The binder covers a surface of an Alicyclobacillus FAD-dependent monooxygenase built mainly from β-strands and their adjoining loops. The strand edges offer backbone hydrogen bonds, with nonpolar and charged side chains alongside. All structures and binding effects described here come from computation, not measurement.

Target sequence: MKLGIVGAGVAGLAAALACARAGIAYELLDRAAQPLAGGVALTLWPNALRALCDLGVDVRGAGWAPIEEGDTADMRGRTLYRLPLSWMEARFGFLPVCVRRADLLRQMHSAAGSPRIERCEVGLSLIHI

Starting binder, 63 residues: SREGAPRFIEIDPDDPRFANIVLETADGELVHVRAEVLEPTPSEWKFRATAEGRPVIVSLRLR

Modelled complex:
């Protein structure tokens, strides 16, 4: 049985990584001409960093910036909660990080064994857009 | 807060006015929260979101 994974984004590559580790055959499809390219940044938090590490993805190297402060405030600017970053680092061995999306996707793709990404000419499924 | 720890936050590549925040609860379930991106700078991300039915501003600062 062979799974079809539509979208070579973070979710699709995570599914591909899981399939590769489980020995499940899959196909990876994307409609973009350059699916692993993109300048949008994202943040990864200690639970996600641990999970990626366990799947063979090491994002601690190049191209990441630690988040060193964070808070939640009400609409009047009163701080309700501060991120316990020192505790996170001591407890989990990670700070949350900002990474370039393309760098993360390329690392996940490599960890999955560099599967072929089939160009998908889906007519922008009118049901799902 | 007890609603869960963030797993990742992604500015929506199809609509960068919004971010998708994925939280992991203590039970291991994933909760998706959609938040409005407020004008980010290279050193700070801000979101308008809802926490427990109330509007909040979430700020993350990079150094």
């Amino acid at each position: 049985m062979k799974l079809g994974i539509v979208g070579a984004g973070v979710a699709g590559l995570a599914a591909a990584l899981a399939c590769a580790r489980a020995g499940i055959a899959y196909e990876l499809l994307d409609r973009a001409a350059q699916p692993l390219a993109g300048g949008v940044a994202l943040t990864l938090w200690p639970n996600a960093l641990r999970a990626l590490c366990d799947l063979g993805v090491d994002v601690r190297g190049a191209g990441w910036a630690p988040i060193e402060e964070g808070d939640t405030a009400d609409m009047r600017g009163r701080t309700l909660y501060r991120l316990p970053l020192s505790w996170m680092e001591a407890r989990f061995g990670f700070l949350p990080v900002c990474v370039r999306r393309a760098d993360l996707l390329r690392q996940m793709h490599s960890a999955a064994g560099s599967p072929r990404i089939e160009r998908c000419e889906v007519g922008l499924s009118l049901i799902h857009i | 807060s007890r609603e869960g720890a963030p797993r990742f936050i992604e500015i929506d590549p199809d609509d960068p006015r919004f971010a998708n925040i994925v939280l992991e609860t203590a039970d291991g379930e994933l909760v998706h929260v959609r938040a409005e991106v407020l004008e980010p700078t290279p050193s700070e991300w801000k979101f308008r979101a809802t926490a427990e039915g109330r509007p909040v501003i979430v700020s993350l600062r990079l150094r």

The binder's first strand pairs with target T43 and W45, while its fifth strand pairs with target E68, E69, D71 and A73. The binder's own W45, on its fourth strand, rests against target A41, L42, T43 and C98. Every edit is made in the binder, and each mutant is built on the running best, initially the starting design.

## Mutant 1

P6→Y replaces a first-strand proline that lies against target W45 and hydrogen-bonds through its backbone to target N47. L60→R replaces a fifth-strand leucine touching target W45 and I67. Predicted affinity decreases sharply, and no reliable bound structure emerges. Putting a charge in a nonpolar patch is a likely cost, though the tyrosine may contribute.

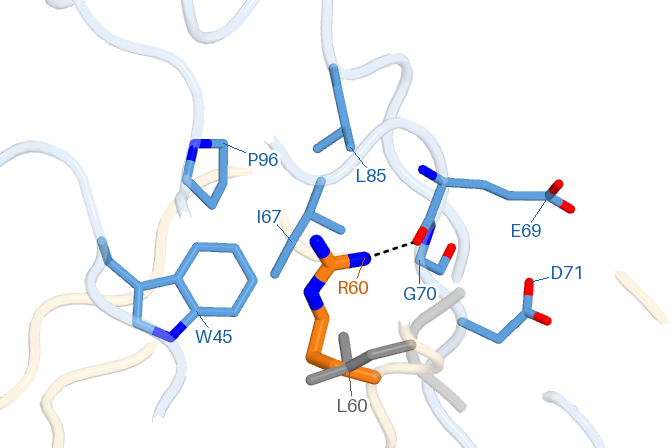
L60→R near target W45 and I67, with the old side chain gray, the new one orange and target residues blue. Each close-up shows one of several predicted models, with close polar atoms joined by dashes; the text counts only contacts that most of the models share.

## Mutant 2

On the fifth strand, R61→Y changes an arginine that forms salt bridges with target E69 and D71, and L62→V shortens a leucine touching target C98. The pair is predicted to weaken binding, and the new contacts are uncertain. Tyrosine cannot supply the positive charge, and valine may reach the target less well.

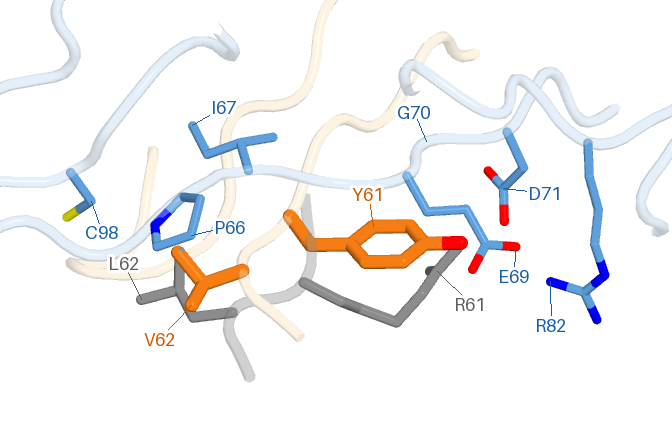
R61→Y and L62→V beside target E69, D71 and C98.

## Mutant 3

This mutant combines A5→I, E24→L, S59→D and L62→D. Binder A5 grazes target N47, to which binder E24 hydrogen-bonds; binder S59 pairs with the backbone of target D71, and binder L62 meets target C98. Predicted affinity falls steeply, leaving no dependable placement. The two aspartates are plausibly repelled by the target's acidic E68, E69 and D71.

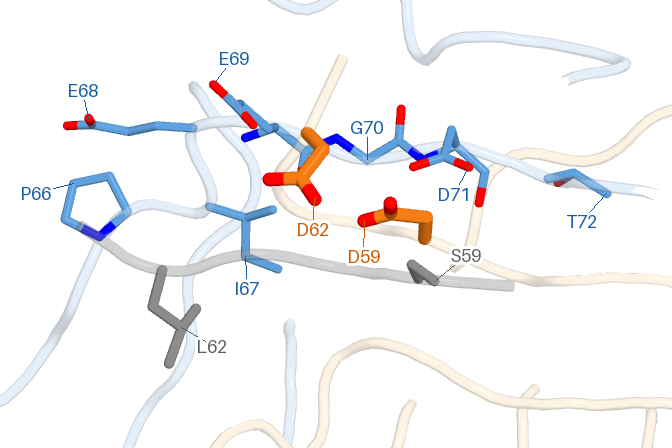
L62→D and S59→D laid onto the earlier pose, near target E68, E69 and D71.

## Mutant 4

I9→L alters a first-strand residue that pairs with target T43 and touches target W45. E10→I replaces its neighbor, which contacts target L42 and forms a salt bridge with target R101. The edits are predicted to weaken binding greatly, and the complex is poorly defined. Leucine favors strands less than β-branched isoleucine does, and the lost charge may also matter.

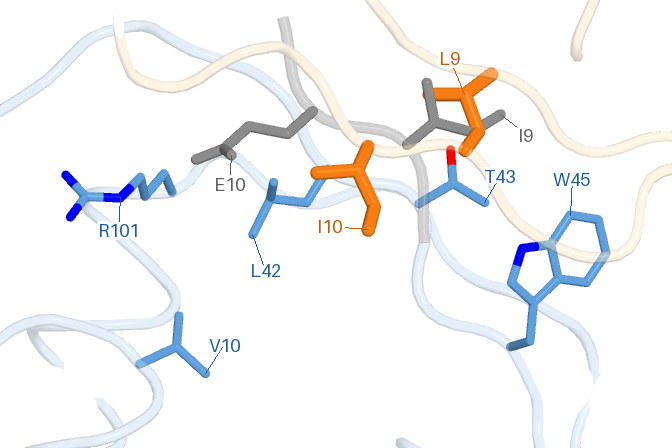
I9→L and E10→I with target L42, T43, W45 and R101.

## Mutant 5

P6→M changes the proline against target W45, and E10→Y changes the glutamate paired with target R101. Predicted affinity decreases, with no trustworthy contacts to inspect. Methionine lacks proline's backbone restraint and tyrosine is bulky and neutral, so either could unsettle the first strand.

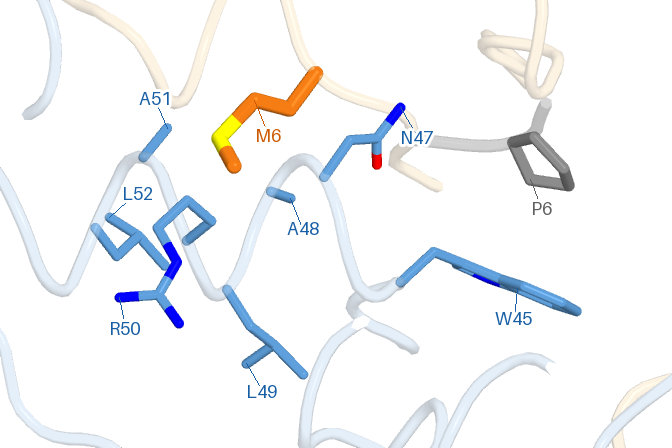
P6→M laid onto the earlier pose, near target W45 and N47.

## Mutant 6

I57→F enlarges a fifth-strand residue that pairs with target A73 and leans on target M75, while L60→R again replaces the leucine against target W45 and I67. A large decrease in predicted affinity follows, and the binder cannot be placed reliably. Both mutants carrying R60 fare alike, which suggests that this patch disfavors a charge, although the edit is never tested alone.

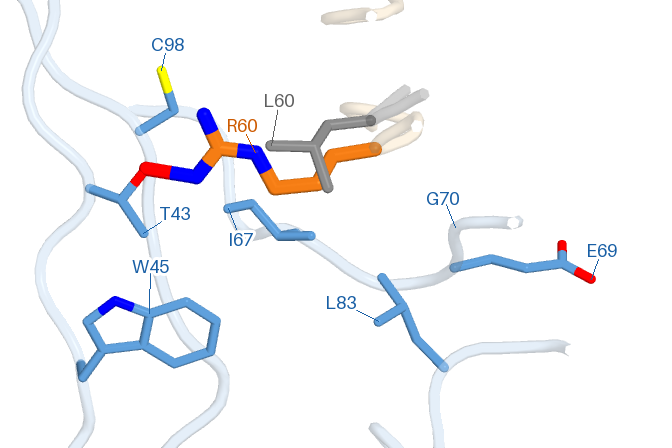
L60→R among target W45, I67 and L83.

## Mutant 7

P6→L and I9→Y replace two first-strand residues that touch target W45, the second also pairing with target T43. Binding is predicted to weaken, and the bound arrangement is unclear. Compact proline and isoleucine may fit around the target's indole ring better than their larger replacements.

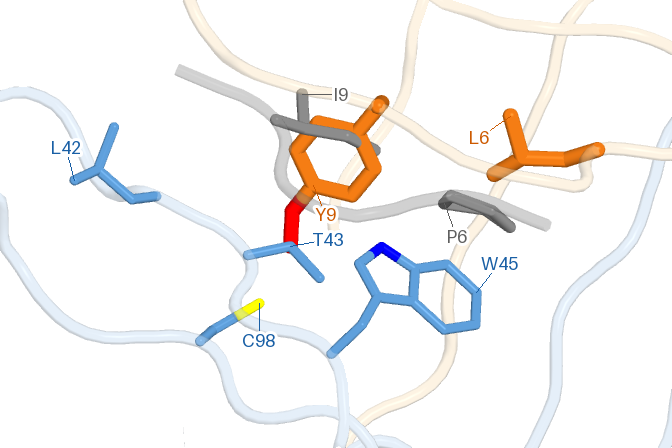
I9→Y and P6→L around target T43 and W45.

## Mutant 8

I9→F and L62→Y put aromatic rings in place of the aliphatic side chains touching target W45 and C98, respectively. Predicted affinity drops markedly. No convincing complex is available to show why, but rigid rings may crowd the paired strands.

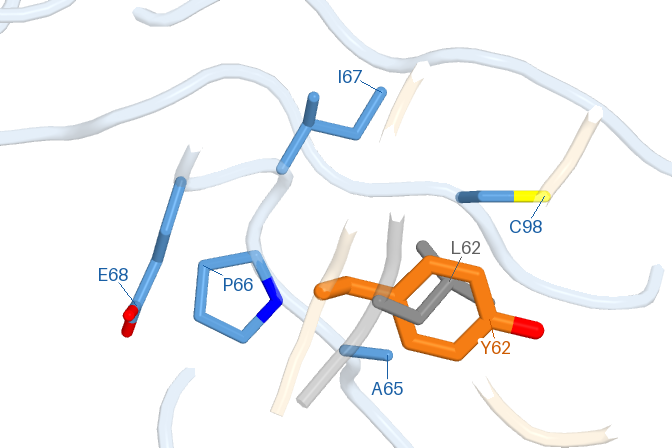
L62→Y beside target P66, I67 and C98.

## Mutant 9

P6→A trims the residue against target W45, and F8→N replaces a first-strand ring resting on target L44. These edits are predicted to weaken binding severely, with no settled position for the binder. The likely cause is a loss of nonpolar surface along the first strand.

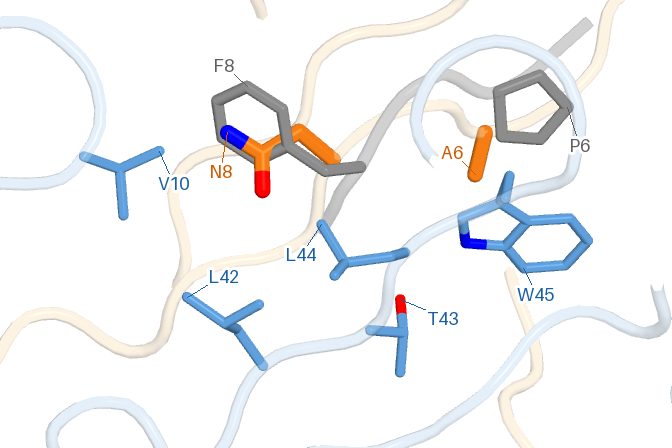
P6→A and F8→N laid onto the earlier pose, near target L44 and W45.

## Mutant 10

I57→M changes the side chain against target M75, and R63→P replaces the terminal arginine, which forms a salt bridge with target E68. Predicted affinity decreases, and the new contacts remain unresolved. Proline removes both a charge and a backbone NH, while methionine may support the strand less well than isoleucine.

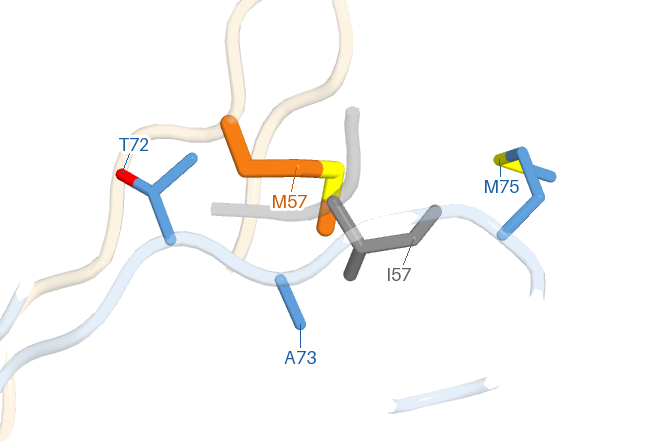
I57→M laid onto the earlier pose, beside target T72, A73 and M75.

## Mutant 11

R7→K alters a first-strand residue that pairs with target W45 and lies against target N47 and A48. P16→E alters a loop residue with no consistent target contact. Predicted affinity is essentially unchanged, so the starting design remains the running best. Binder K7 only brushes target W45, while binder E16 reaches target V40, so a loss and a gain may cancel.

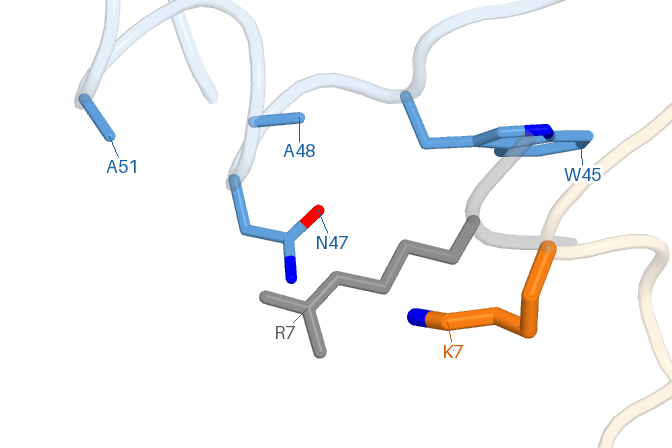
R7→K near target W45, N47 and A48.

## Mutant 12

P6→F, F8→V, I9→V and E10→K rewrite first-strand residues whose partners include target W45, L44, T43 and R101, respectively. Predicted affinity decreases greatly, and no credible bound structure results. The valines offer less packing surface and lysine may repel target R101, but the effects cannot be separated.

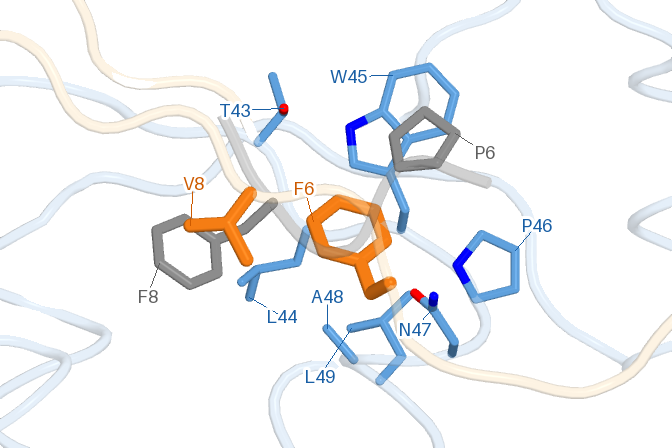
P6→F and F8→V laid onto the earlier pose, near target L44, W45 and N47.

## Mutant 13

P13→M replaces a loop proline that grazes target R101, and L62→M replaces the leucine against target C98. Predicted affinity increases greatly, and this mutant becomes the running best.

The binder shifts on the target. Its M13 packs against target V40 and A41 and pairs with their backbone, while its M62 lies across target A65, P66 and I67. Backbone pairing with target T43 passes from binder I9 to I11, and the salt bridge from binder E10 to target R101 is lost, so that bridge appears dispensable here. Removing proline frees a backbone NH, and flexible, unbranched methionine may fit position 62 in a way that valine, aspartate and tyrosine do not. Either edit could account for the gain.

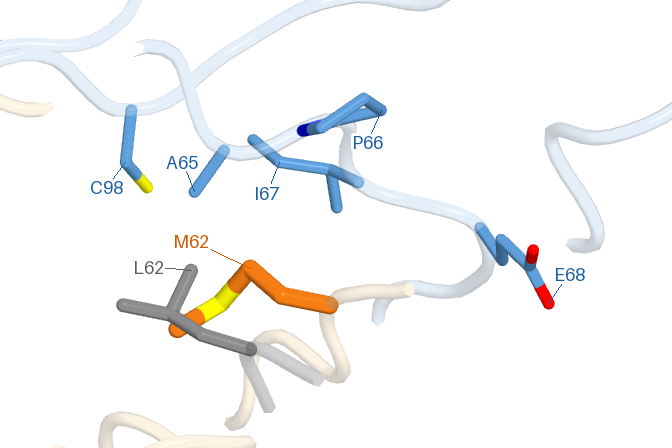
L62→M with target A65, P66, I67 and C98.

## Mutant 14

A5→G removes a methyl group that now skims target Y81, and I11→G strips the side chain from the residue that packs and pairs with target T43. The result is a steep decrease in predicted affinity, without a well-defined complex. Glycines probably loosen the first strand as well as removing packing surface.

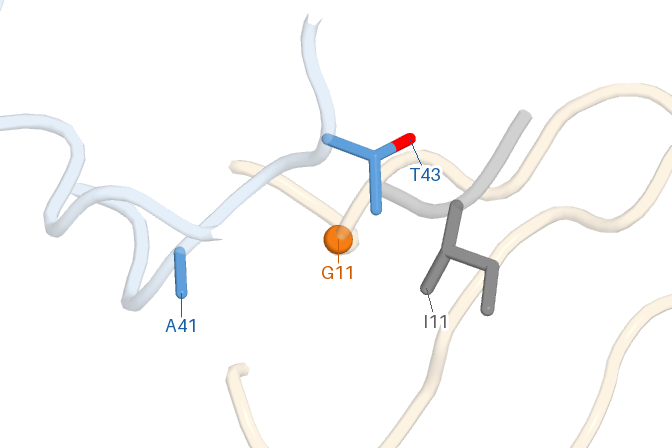
I11→G laid onto the earlier pose, beside target A41 and T43.

## Mutant 15

G4→L adds a side chain at a first-strand position with no lasting target contact, and R7→L replaces an arginine now lying on target Y81. The pair is predicted to strengthen binding, and both edits are carried forward.

The backbones of binder L4 and L7 hydrogen-bond to target T72 and W45, respectively. Binder A5 and P6 settle against target Y81, with the proline also reaching target L83, although binder F8 leaves target W45 and binder I11 loses its pairing with target T43. The leucines may therefore help by reseating the strand more than by packing directly.

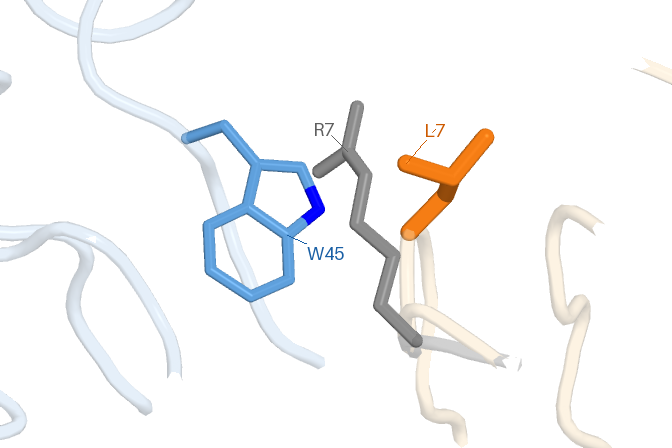
R7→L beside target W45, with the old binder laid onto the new pose.

## Mutant 16

E29→R reverses a third-strand charge that makes no regular contact with the target, and V56→I enlarges a fifth-strand residue touching target T72. Predicted affinity holds about level, and the running best stays. Binder R29 finds no steady partner and I56 keeps the same one, so the extra carbon apparently adds little. Elsewhere, binder P6 loses touch with target L83.

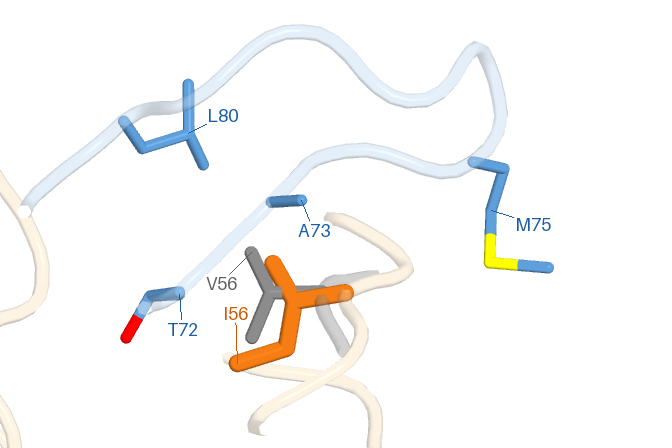
V56→I near target T72, A73 and M75.

## Mutant 17

M13→P restores proline where the methionine now pairs with target G39 and touches target G39, A41 and R100. It comes with P16→E, E29→R and P40→F, all at positions without steady target contacts. Predicted affinity increases, and all four edits enter the running best.

Binder P13 only brushes target G39 and V40, but binder F40, on the third strand, covers target V40 and A41, and binder E16 and I11 also meet target V40. Since P16→E and E29→R each appear in an earlier mutant with little net change, the phenyl ring on this nonpolar patch is a plausible source of the gain, though it is not isolated. Methionine 13 appears unnecessary in this setting.

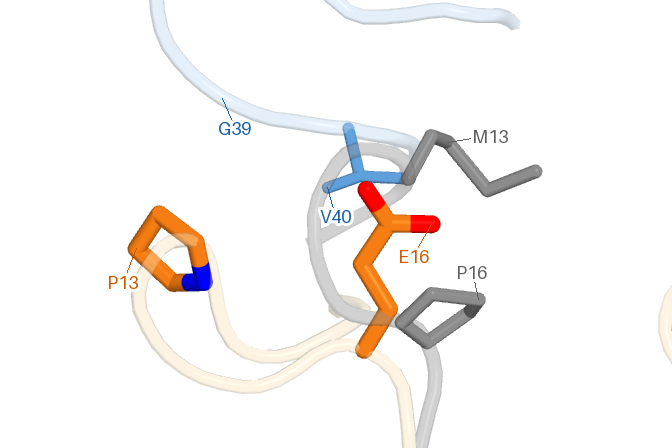
M13→P and P16→E near target G39 and V40, with the old binder laid onto the new pose.

## Mutant 18

A5→M lengthens the side chain against target Y81, and L7→F replaces the leucine whose backbone bonds to target W45. Together they are predicted to weaken binding, and neither is kept.

Binder M5 touches target P46, N47 and F92, while binder F7 pairs with target W45 and rests on target N47 and A48. The strand regains several of its starting contacts, but binder L4 loses target T72, P6 leaves target Y81, and I9 no longer packs against target T43. The larger side chains seem to draw the strand into a less favorable arrangement.

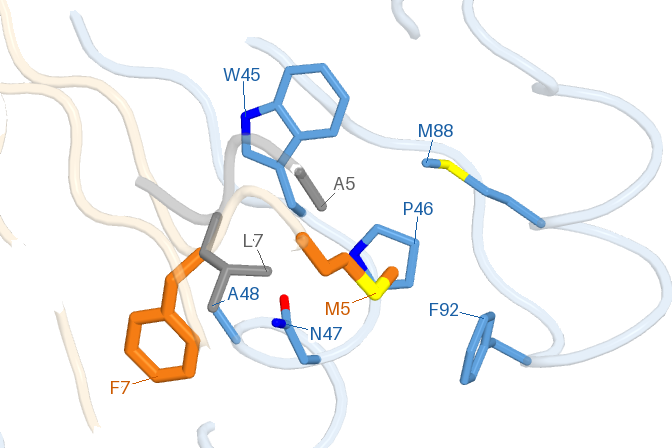
L7→F and A5→M near target W45, N47 and F92, with the old binder laid onto the new pose.

## What the predictions favor

The overall best is mutant 17, which differs from the start by G4→L, R7→L, P16→E, E29→R, P40→F and L62→M. Its predicted affinity is far higher than the starting design's, and its interface is modelled with confidence.

Final sequence: SRELAPLFIEIDPDDERFANIVLETADGRLVHVRAEVLEFTPSEWKFRATAEGRPVIVSLRMR

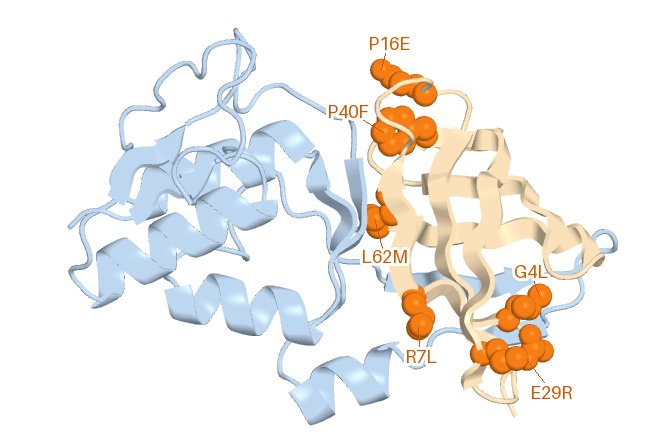
The final complex, with the target pale blue, the binder pale orange and side chains that differ from the start as orange spheres.

The predictions favor a binder that pairs with two target strand edges. Binder I9 and I11 bond to the backbone of target T43 and A41, while binder I57, S59, R61 and R63 follow the target from A73 back to P66. The favored designs keep β-branched isoleucine at binder positions 9, 11 and 57, and arginine at 61 and 63, facing target E68 and E69.

Nonpolar packing surrounds these bonds. The best design sets compact A5 and P6 against target Y81, flanked by leucines at 4 and 7, and places its aromatic F40 and W45 over the target stretch from V40 to T43. Binder L60 meets target I67, and flexible M62 spans target A65, P66, I67 and C98.

The predictions disfavor charges at binder positions 60 and 62, aspartates facing the target's acidic strand, glycines at 5 and 11, and replacement of P6 or I9. Because every mutant carries several edits, these preferences are firmer for the combinations than for any single residue.